The target is an HMA (heavy-metal-associated) domain-containing protein from flowering plants (Mesangiospermae), and the sequence used here may be a single domain of it. The site is a lysine-rich surface formed by two helices and an adjoining loop.

Target sequence: MANVVELKVGLHCDECIKKILKTIKKIEDIETYDVDKQLNKVTVTGNVTNEEVIKVLHKIGKQASNWDQQSSC

Starting design, an 89-residue minibinder: PLGWIREKLERIFDLILRGDDSQQRESHELFEEMKRRGMVNERNADAVSDAQDDALEEIYDAGEAGDRRAANRAIDKFLDRAEAIVRAS

This is the structural model for those sequences.
């Protein structure tokens, strides 16, 4: 069953976006991916976890964290 | 002629070994310097980027393992791939 993974990632330059997408495309279990440059958000679906995608991005020097932060009061 | 690339990748390995997240900046600067020197153009950018990503993944894994020999092999492999790509373009 596919999971939805939402990540906060720095998307300030075209090369950063390109590297992130290329890296995500290498993951065979990915079904879909989406990039929102305005929100610095990457969404992927597939048989993957947040930790797996974050680790892969970290290996190529990209910082990533979980998008859905707890609401703070 | 490619010694500066080796030095940059060795620096990135050392940053990973220390757990220093600034390797992202160093990786970006490496690619930008290759562009400044005319090694990267629109036709070969994807190939060079792929080679760099492959090397960074191997260097990252080597840094987590504390294995400098693995990092050196990854660096040598990248230098060979980059030279071939530049020569072909």

On the target, one helix presents Glu15, Lys18, Lys19, Lys22, Thr23 and Lys26. The other presents Lys55, His58, Lys59 and Ile60, and leads into the loop of Gly61, Lys62 and Gln63. All structures and binding outcomes here are predictions, with no measurements behind them. Each variant is made from and compared with the reference, the best design up to that point.

The first variant, Q24F, is a far better predicted binder than the start and becomes the reference. The starting design has no reliable placement on the target, whereas this one docks with Phe24, on binder helix 2, against target His58, Gly61, Lys62 and Gln63. A flat, nonpolar ring probably covers this loop better than a flexible, polar glutamine.

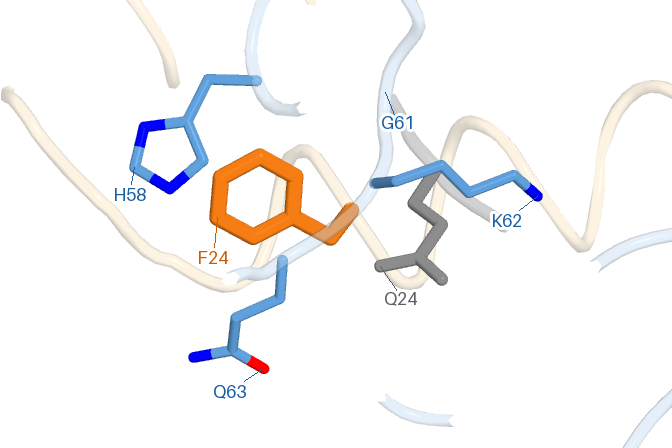
Q24F beside target His58, Gly61, Lys62 and Gln63, with the old side chain gray, the new one orange and target residues blue. Dashes in these pictures mark polar contacts in a single prediction; the text counts only contacts that most of the models share.

D53N, on binder helix 3, leaves predicted binding essentially unchanged and is not kept. Asn53 still rests on target Ile60 but gives up the aspartate's packing and salt bridge with target Lys19, which also loses its hydrogen bond to binder Ser49. New packing of binder Phe31 on target Glu15, and of binder Tyr60 on target Lys55, may compensate.

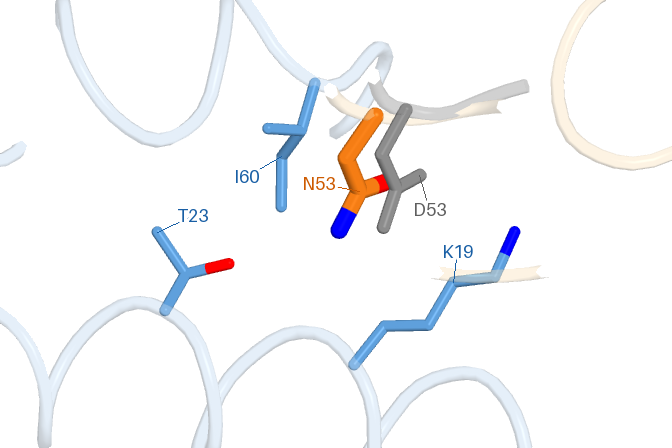
D53N with target Lys19, Thr23 and Ile60.

F24M+H28D+D61N+E64Q comes out far behind in the prediction. The binder no longer docks convincingly, having lost the Phe24 ring and the charges that paired its Asp61 and Glu64 with target Lys59 and Lys55. Its His28 had no lasting contact, but the effects of the four substitutions cannot be separated.

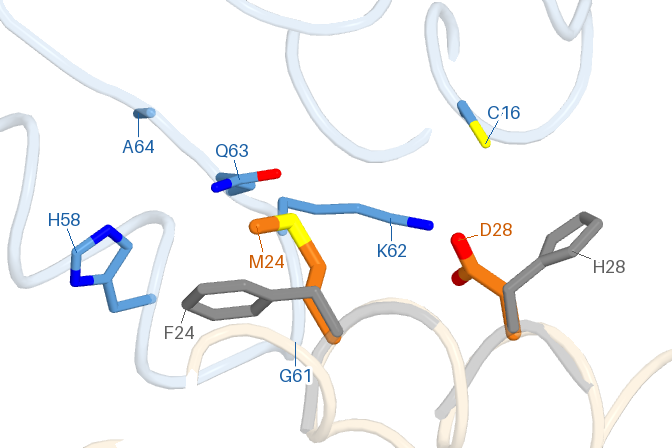
F24M+H28D laid onto the reference pose, near target His58, Gly61, Lys62 and Gln63.

With F24H+D53Y+Y60S+E64H, predicted affinity is much lower. Again no dependable pose emerges. The substitutions replace both binder rings that lay against target His58 and remove the acids paired with target Lys19 and Lys55, and any of these changes could contribute.

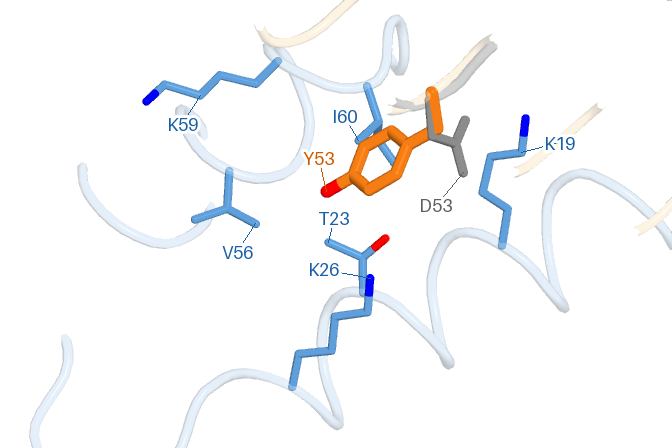
D53Y laid onto the reference pose, near target Lys19, Thr23, Lys26 and Ile60.

F31W improves predicted binding and is carried forward. On binder helix 2, Phe31 only grazed target Glu15, while Trp31 forms a hydrogen bond with it. Tryptophan keeps an aromatic surface and adds a ring NH donor, a plausible source of the gain.

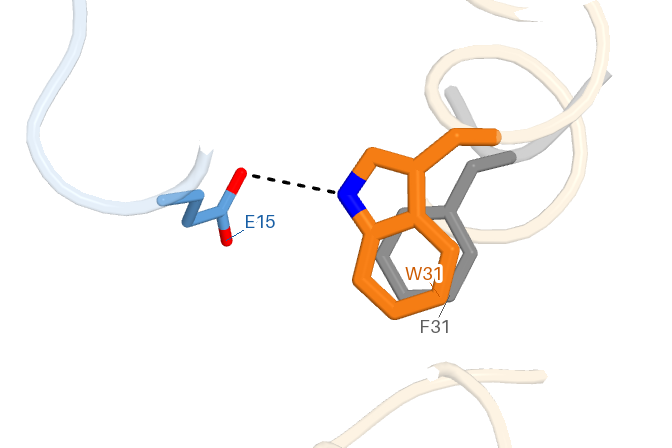
F31W with target Glu15.

D21Y is a poorer predicted binder, so the reference stands. Asp21, on binder helix 2, brushed target Gln63, but the tyrosine finds no steady partner. The hydrogen bond from binder Trp31 to target Glu15 also disappears, so the cost may be partly indirect.

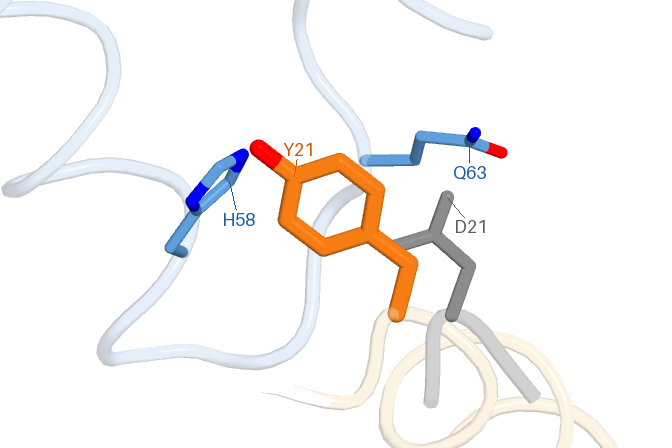
D21Y with target His58 and Gln63.

F24H on its own greatly reduces predicted binding. The histidine keeps contact with target Lys62 and Gln63 but leaves His58 and Gly61. On helix 3, binder Glu57 also loses its packing and its backbone-to-backbone hydrogen bond with target Lys59. A smaller, more polar ring seems to disturb how both helices sit.

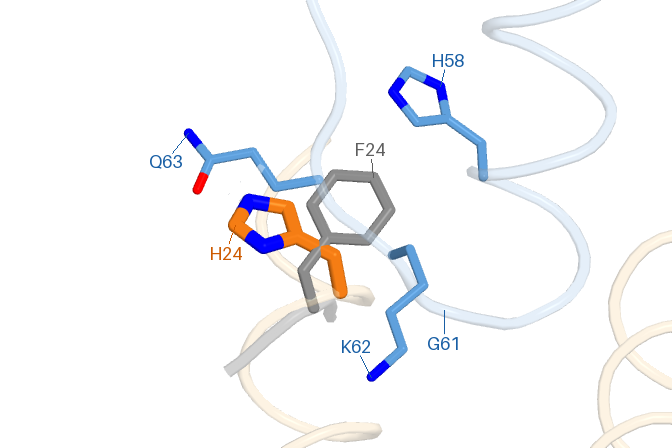
F24H with target His58, Gly61, Lys62 and Gln63.

K35R+D50V+E57D+D61G is far inferior by the score. Its placement on the target becomes uncertain. In the reference, binder Lys35, Asp50 and Asp61 form salt bridges with target Glu15, Lys22 and Lys59, and binder Glu57 lies across target Lys59 and Ile60. Removing two acids, shortening another and putting glycine in a helix are all possible causes.

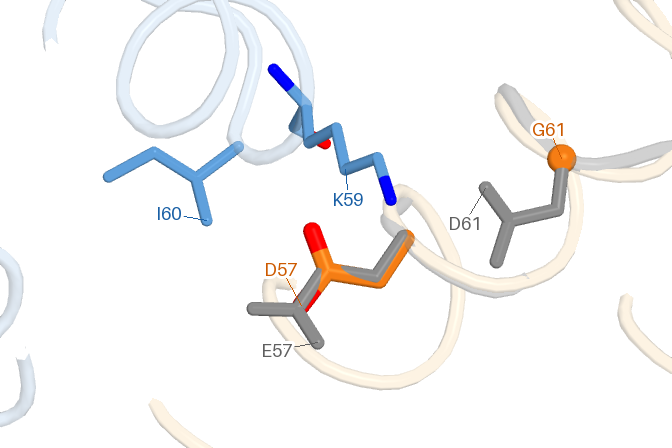
E57D+D61G laid onto the reference pose, near target Lys59 and Ile60.

P1S+S49M+D53N comes out ahead in the prediction, and all three substitutions enter the reference. Where Ser49 on binder helix 3 hardly reached target Lys19, Met49 stretches across target Glu15, Lys18, Lys19 and Lys22, whose hydrocarbon stems can suit a flexible, nonpolar side chain. Binder Asn53 trades the salt bridge with target Lys19 for a hydrogen bond to its backbone, and binder position 1 stays out of contact. Elsewhere, binder Trp31 now leans on target Lys19, and binder Asp46 and Glu57 gain salt bridges to target Lys22 and Lys26. Met49 is a plausible contributor, but it is not tested alone.

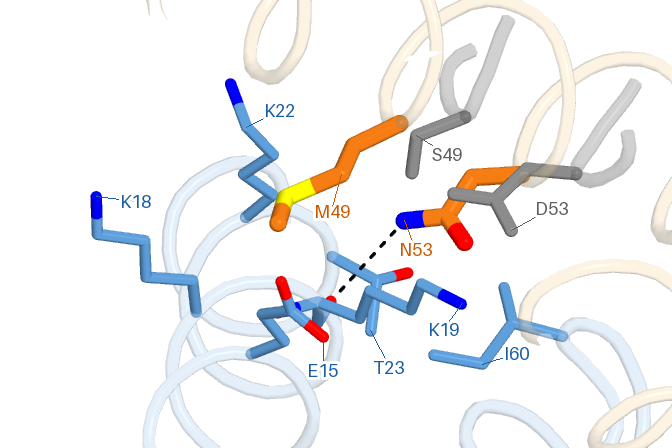
S49M+D53N with target Glu15, Lys18, Lys19, Lys22, Thr23 and Ile60.

Predicted affinity is much lower with F24V. Valine still meets target His58, Gly61 and Gln63, but not Lys62. The hydrogen bonds from binder Asn53 and Glu57 to the target backbone are lost, as is the packing of Glu57 on target Lys59. Nonpolar character alone appears insufficient without the ring's reach.

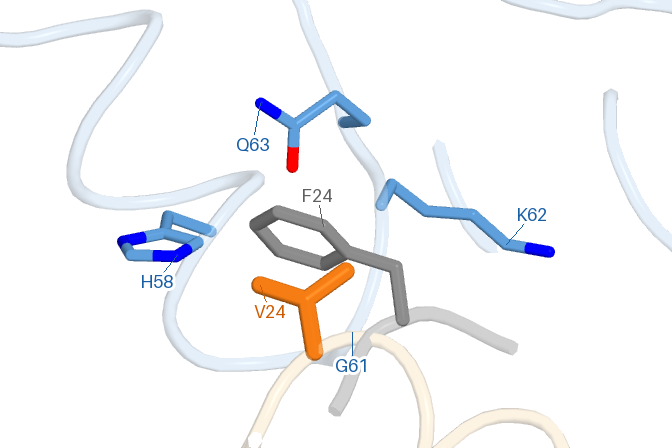
F24V with target His58, Gly61, Lys62 and Gln63.

Y60I gives a far poorer predicted binder. Tyr60, on binder helix 3, lay against target His58 and Lys59, and with isoleucine there the complex has no well-defined arrangement. A short, branched side chain presumably cannot replace the broad aromatic face.

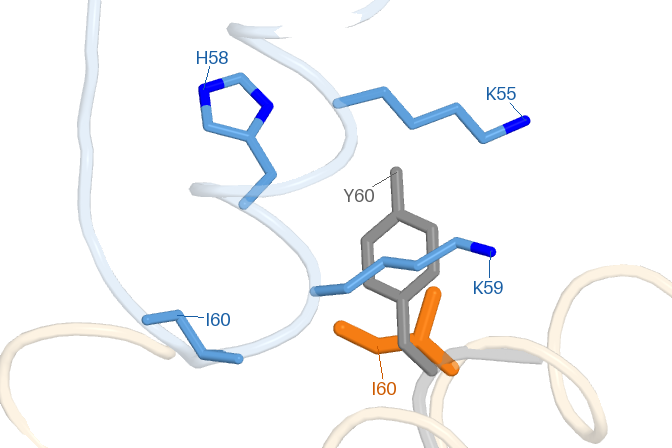
Y60I laid onto the reference pose, near target Lys55, His58, Lys59 and Ile60.

L56F, also on binder helix 3, reduces predicted binding. Either side chain contacts target Ile60, and the variant even adds a hydrogen bond from binder Gln52 to target Lys19 and packing of binder Tyr60 on target Lys55. The contacts do not explain the decline.

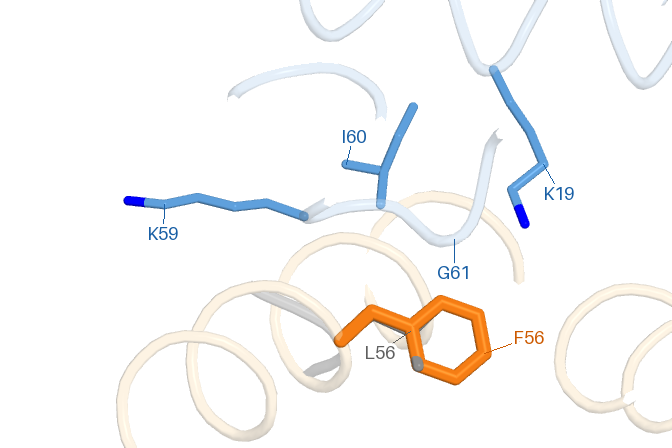
L56F with target Lys19, Lys59, Ile60 and Gly61.

D21E+Q23L+A45V+Q52E is superior by the score and becomes the reference. Two glancing contacts turn into defined ones: binder Glu21 hydrogen-bonds to target Gln63, and binder Glu52 forms a salt bridge with target Lys19. Binder Leu23 only skims target His58 and Gly61, and binder position 45 still has no steady partner. Binder Asp46 and Tyr60 gain packing on target Lys22 and Lys55. Another acid suits this basic surface, though the gain belongs to the set as a whole.

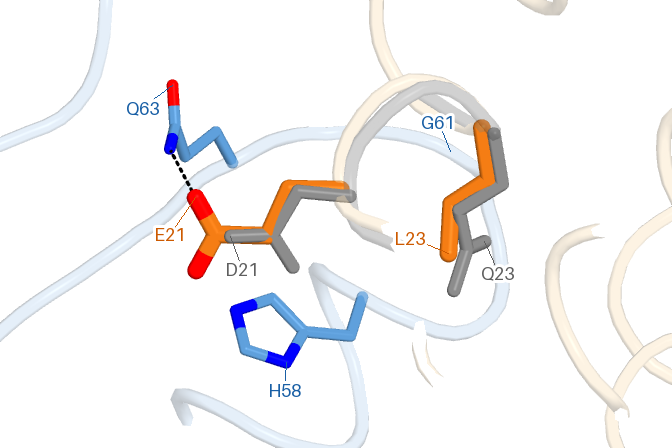
D21E+Q23L with target His58, Gly61 and Gln63.

F24H, applied to this newer reference, comes out behind in the prediction. His24 hydrogen-bonds to target Gln63 and rests against it, but abandons target His58, Gly61 and Lys62. Binder Ser27 leaves target Gly61, and binder Glu57 again loses its backbone bond to target Lys59. The new polar contact apparently does not repay these losses.

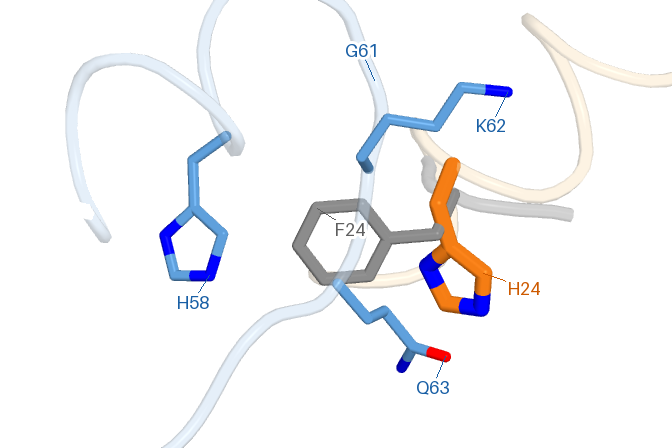
F24H with target His58, Gly61, Lys62 and Gln63.

Predicted binding is about the same after the reversion E21D, and the reference keeps Glu21. The shorter aspartate loses the hydrogen bond to target Gln63, which suggests that this bond contributed little to the gain from D21E+Q23L+A45V+Q52E.

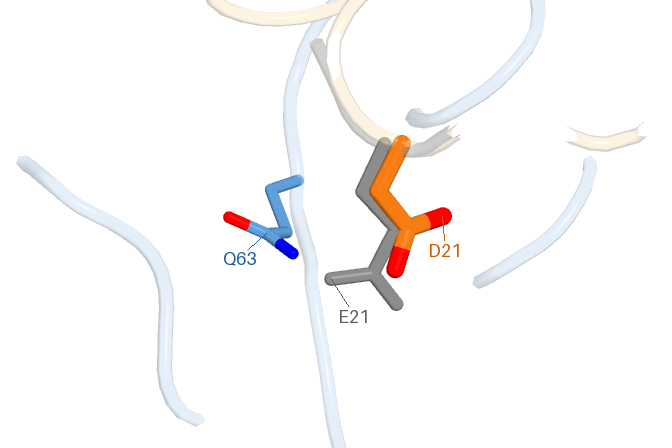
E21D with target Gln63.

F24N lowers predicted affinity sharply. The small, polar asparagine covers only target Gly61 and Gln63. Binder Ser27 comes off target Gly61, and the backbone bond between binder Glu57 and target Lys59 breaks. A new hydrogen bond from binder Tyr60 to target His58 seems to offer little in return.

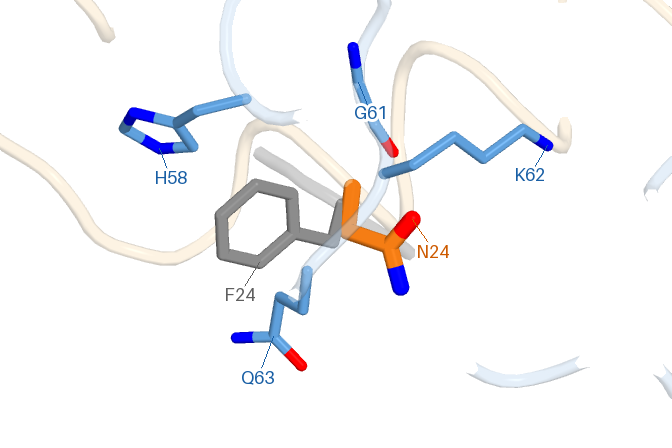
F24N with target His58, Gly61, Lys62 and Gln63.

E52R, on binder helix 3, is a poorer predicted binder. Arg52 lies against target Lys19 and hydrogen-bonds to the backbone of target Ile60, but it puts a positive charge beside the lysine where there was a salt bridge. That reversal likely outweighs the added contacts.

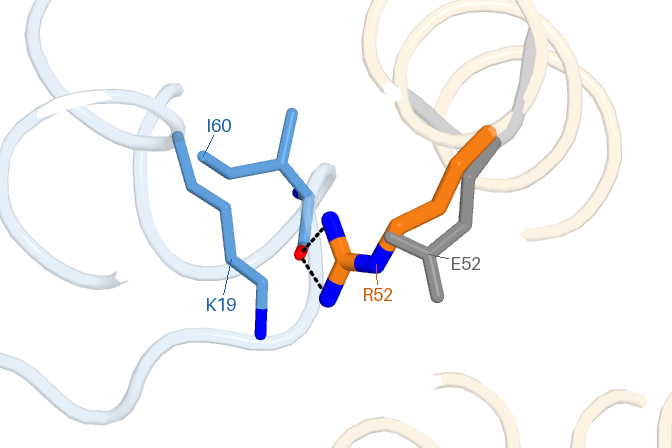
E52R with target Lys19 and Ile60.

L56F, tried on the current reference, falls far behind in the prediction. Contact with target Ile60 persists, but binder Asp50 loses its packing on target Lys22, and binder Glu57 its hydrogen bond to target Thr23. The bulkier ring may shift helix 3, which would fit the altered neighboring contacts in both L56F variants.

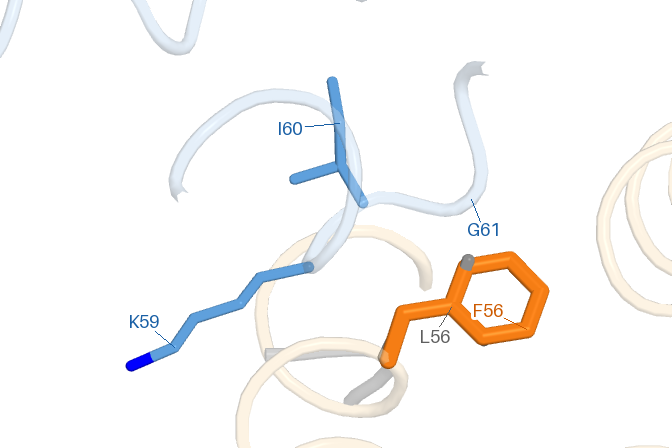
L56F with target Lys59, Ile60 and Gly61.

The best design overall carries P1S+D21E+Q23L+Q24F+F31W+A45V+S49M+Q52E+D53N. It is a far better predicted binder than the start, and its interface is modelled with confidence.

Final sequence: SLGWIREKLERIFDLILRGDESLFRESHELWEEMKRRGMVNERNVDAVMDAENDALEEIYDAGEAGDRRAANRAIDKFLDRAEAIVRAS

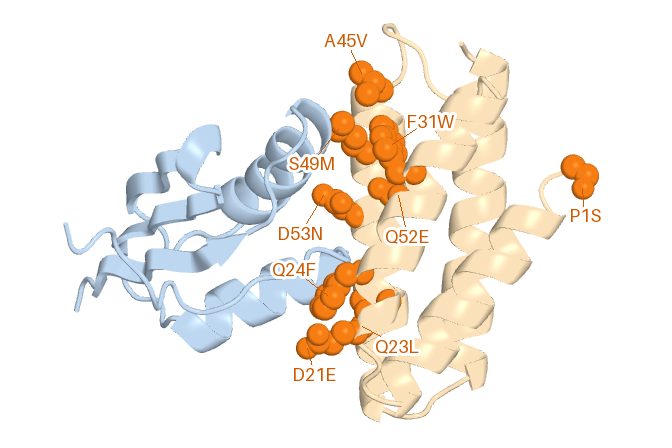
The final complex, with the target pale blue, the binder pale orange and the side chains that differ from the start as orange spheres.

Against this target, the predictions favor two aromatic anchors on the binder: phenylalanine at 24, covering target His58 and the loop from Gly61 to Gln63, and tyrosine at 60, against target Lys55, His58 and Lys59. They also prefer tryptophan at binder position 31, as a donor to target Glu15, and leucine at 56, on target Ile60. Binder Met49 and Asn53 belong to the favored design, though their benefit is seen only within a group.

Around this core, the favored design matches the target's lysines with acids at binder positions 46, 50, 52, 54, 57, 61 and 64, and target Glu15 with binder Lys35, although most of these pairs are not tested singly. Either acid serves at binder position 21. The predictions disfavor smaller or more polar side chains at 24, isoleucine at 60, phenylalanine at 56, tyrosine at 21, and a positive charge at 52 facing target Lys19.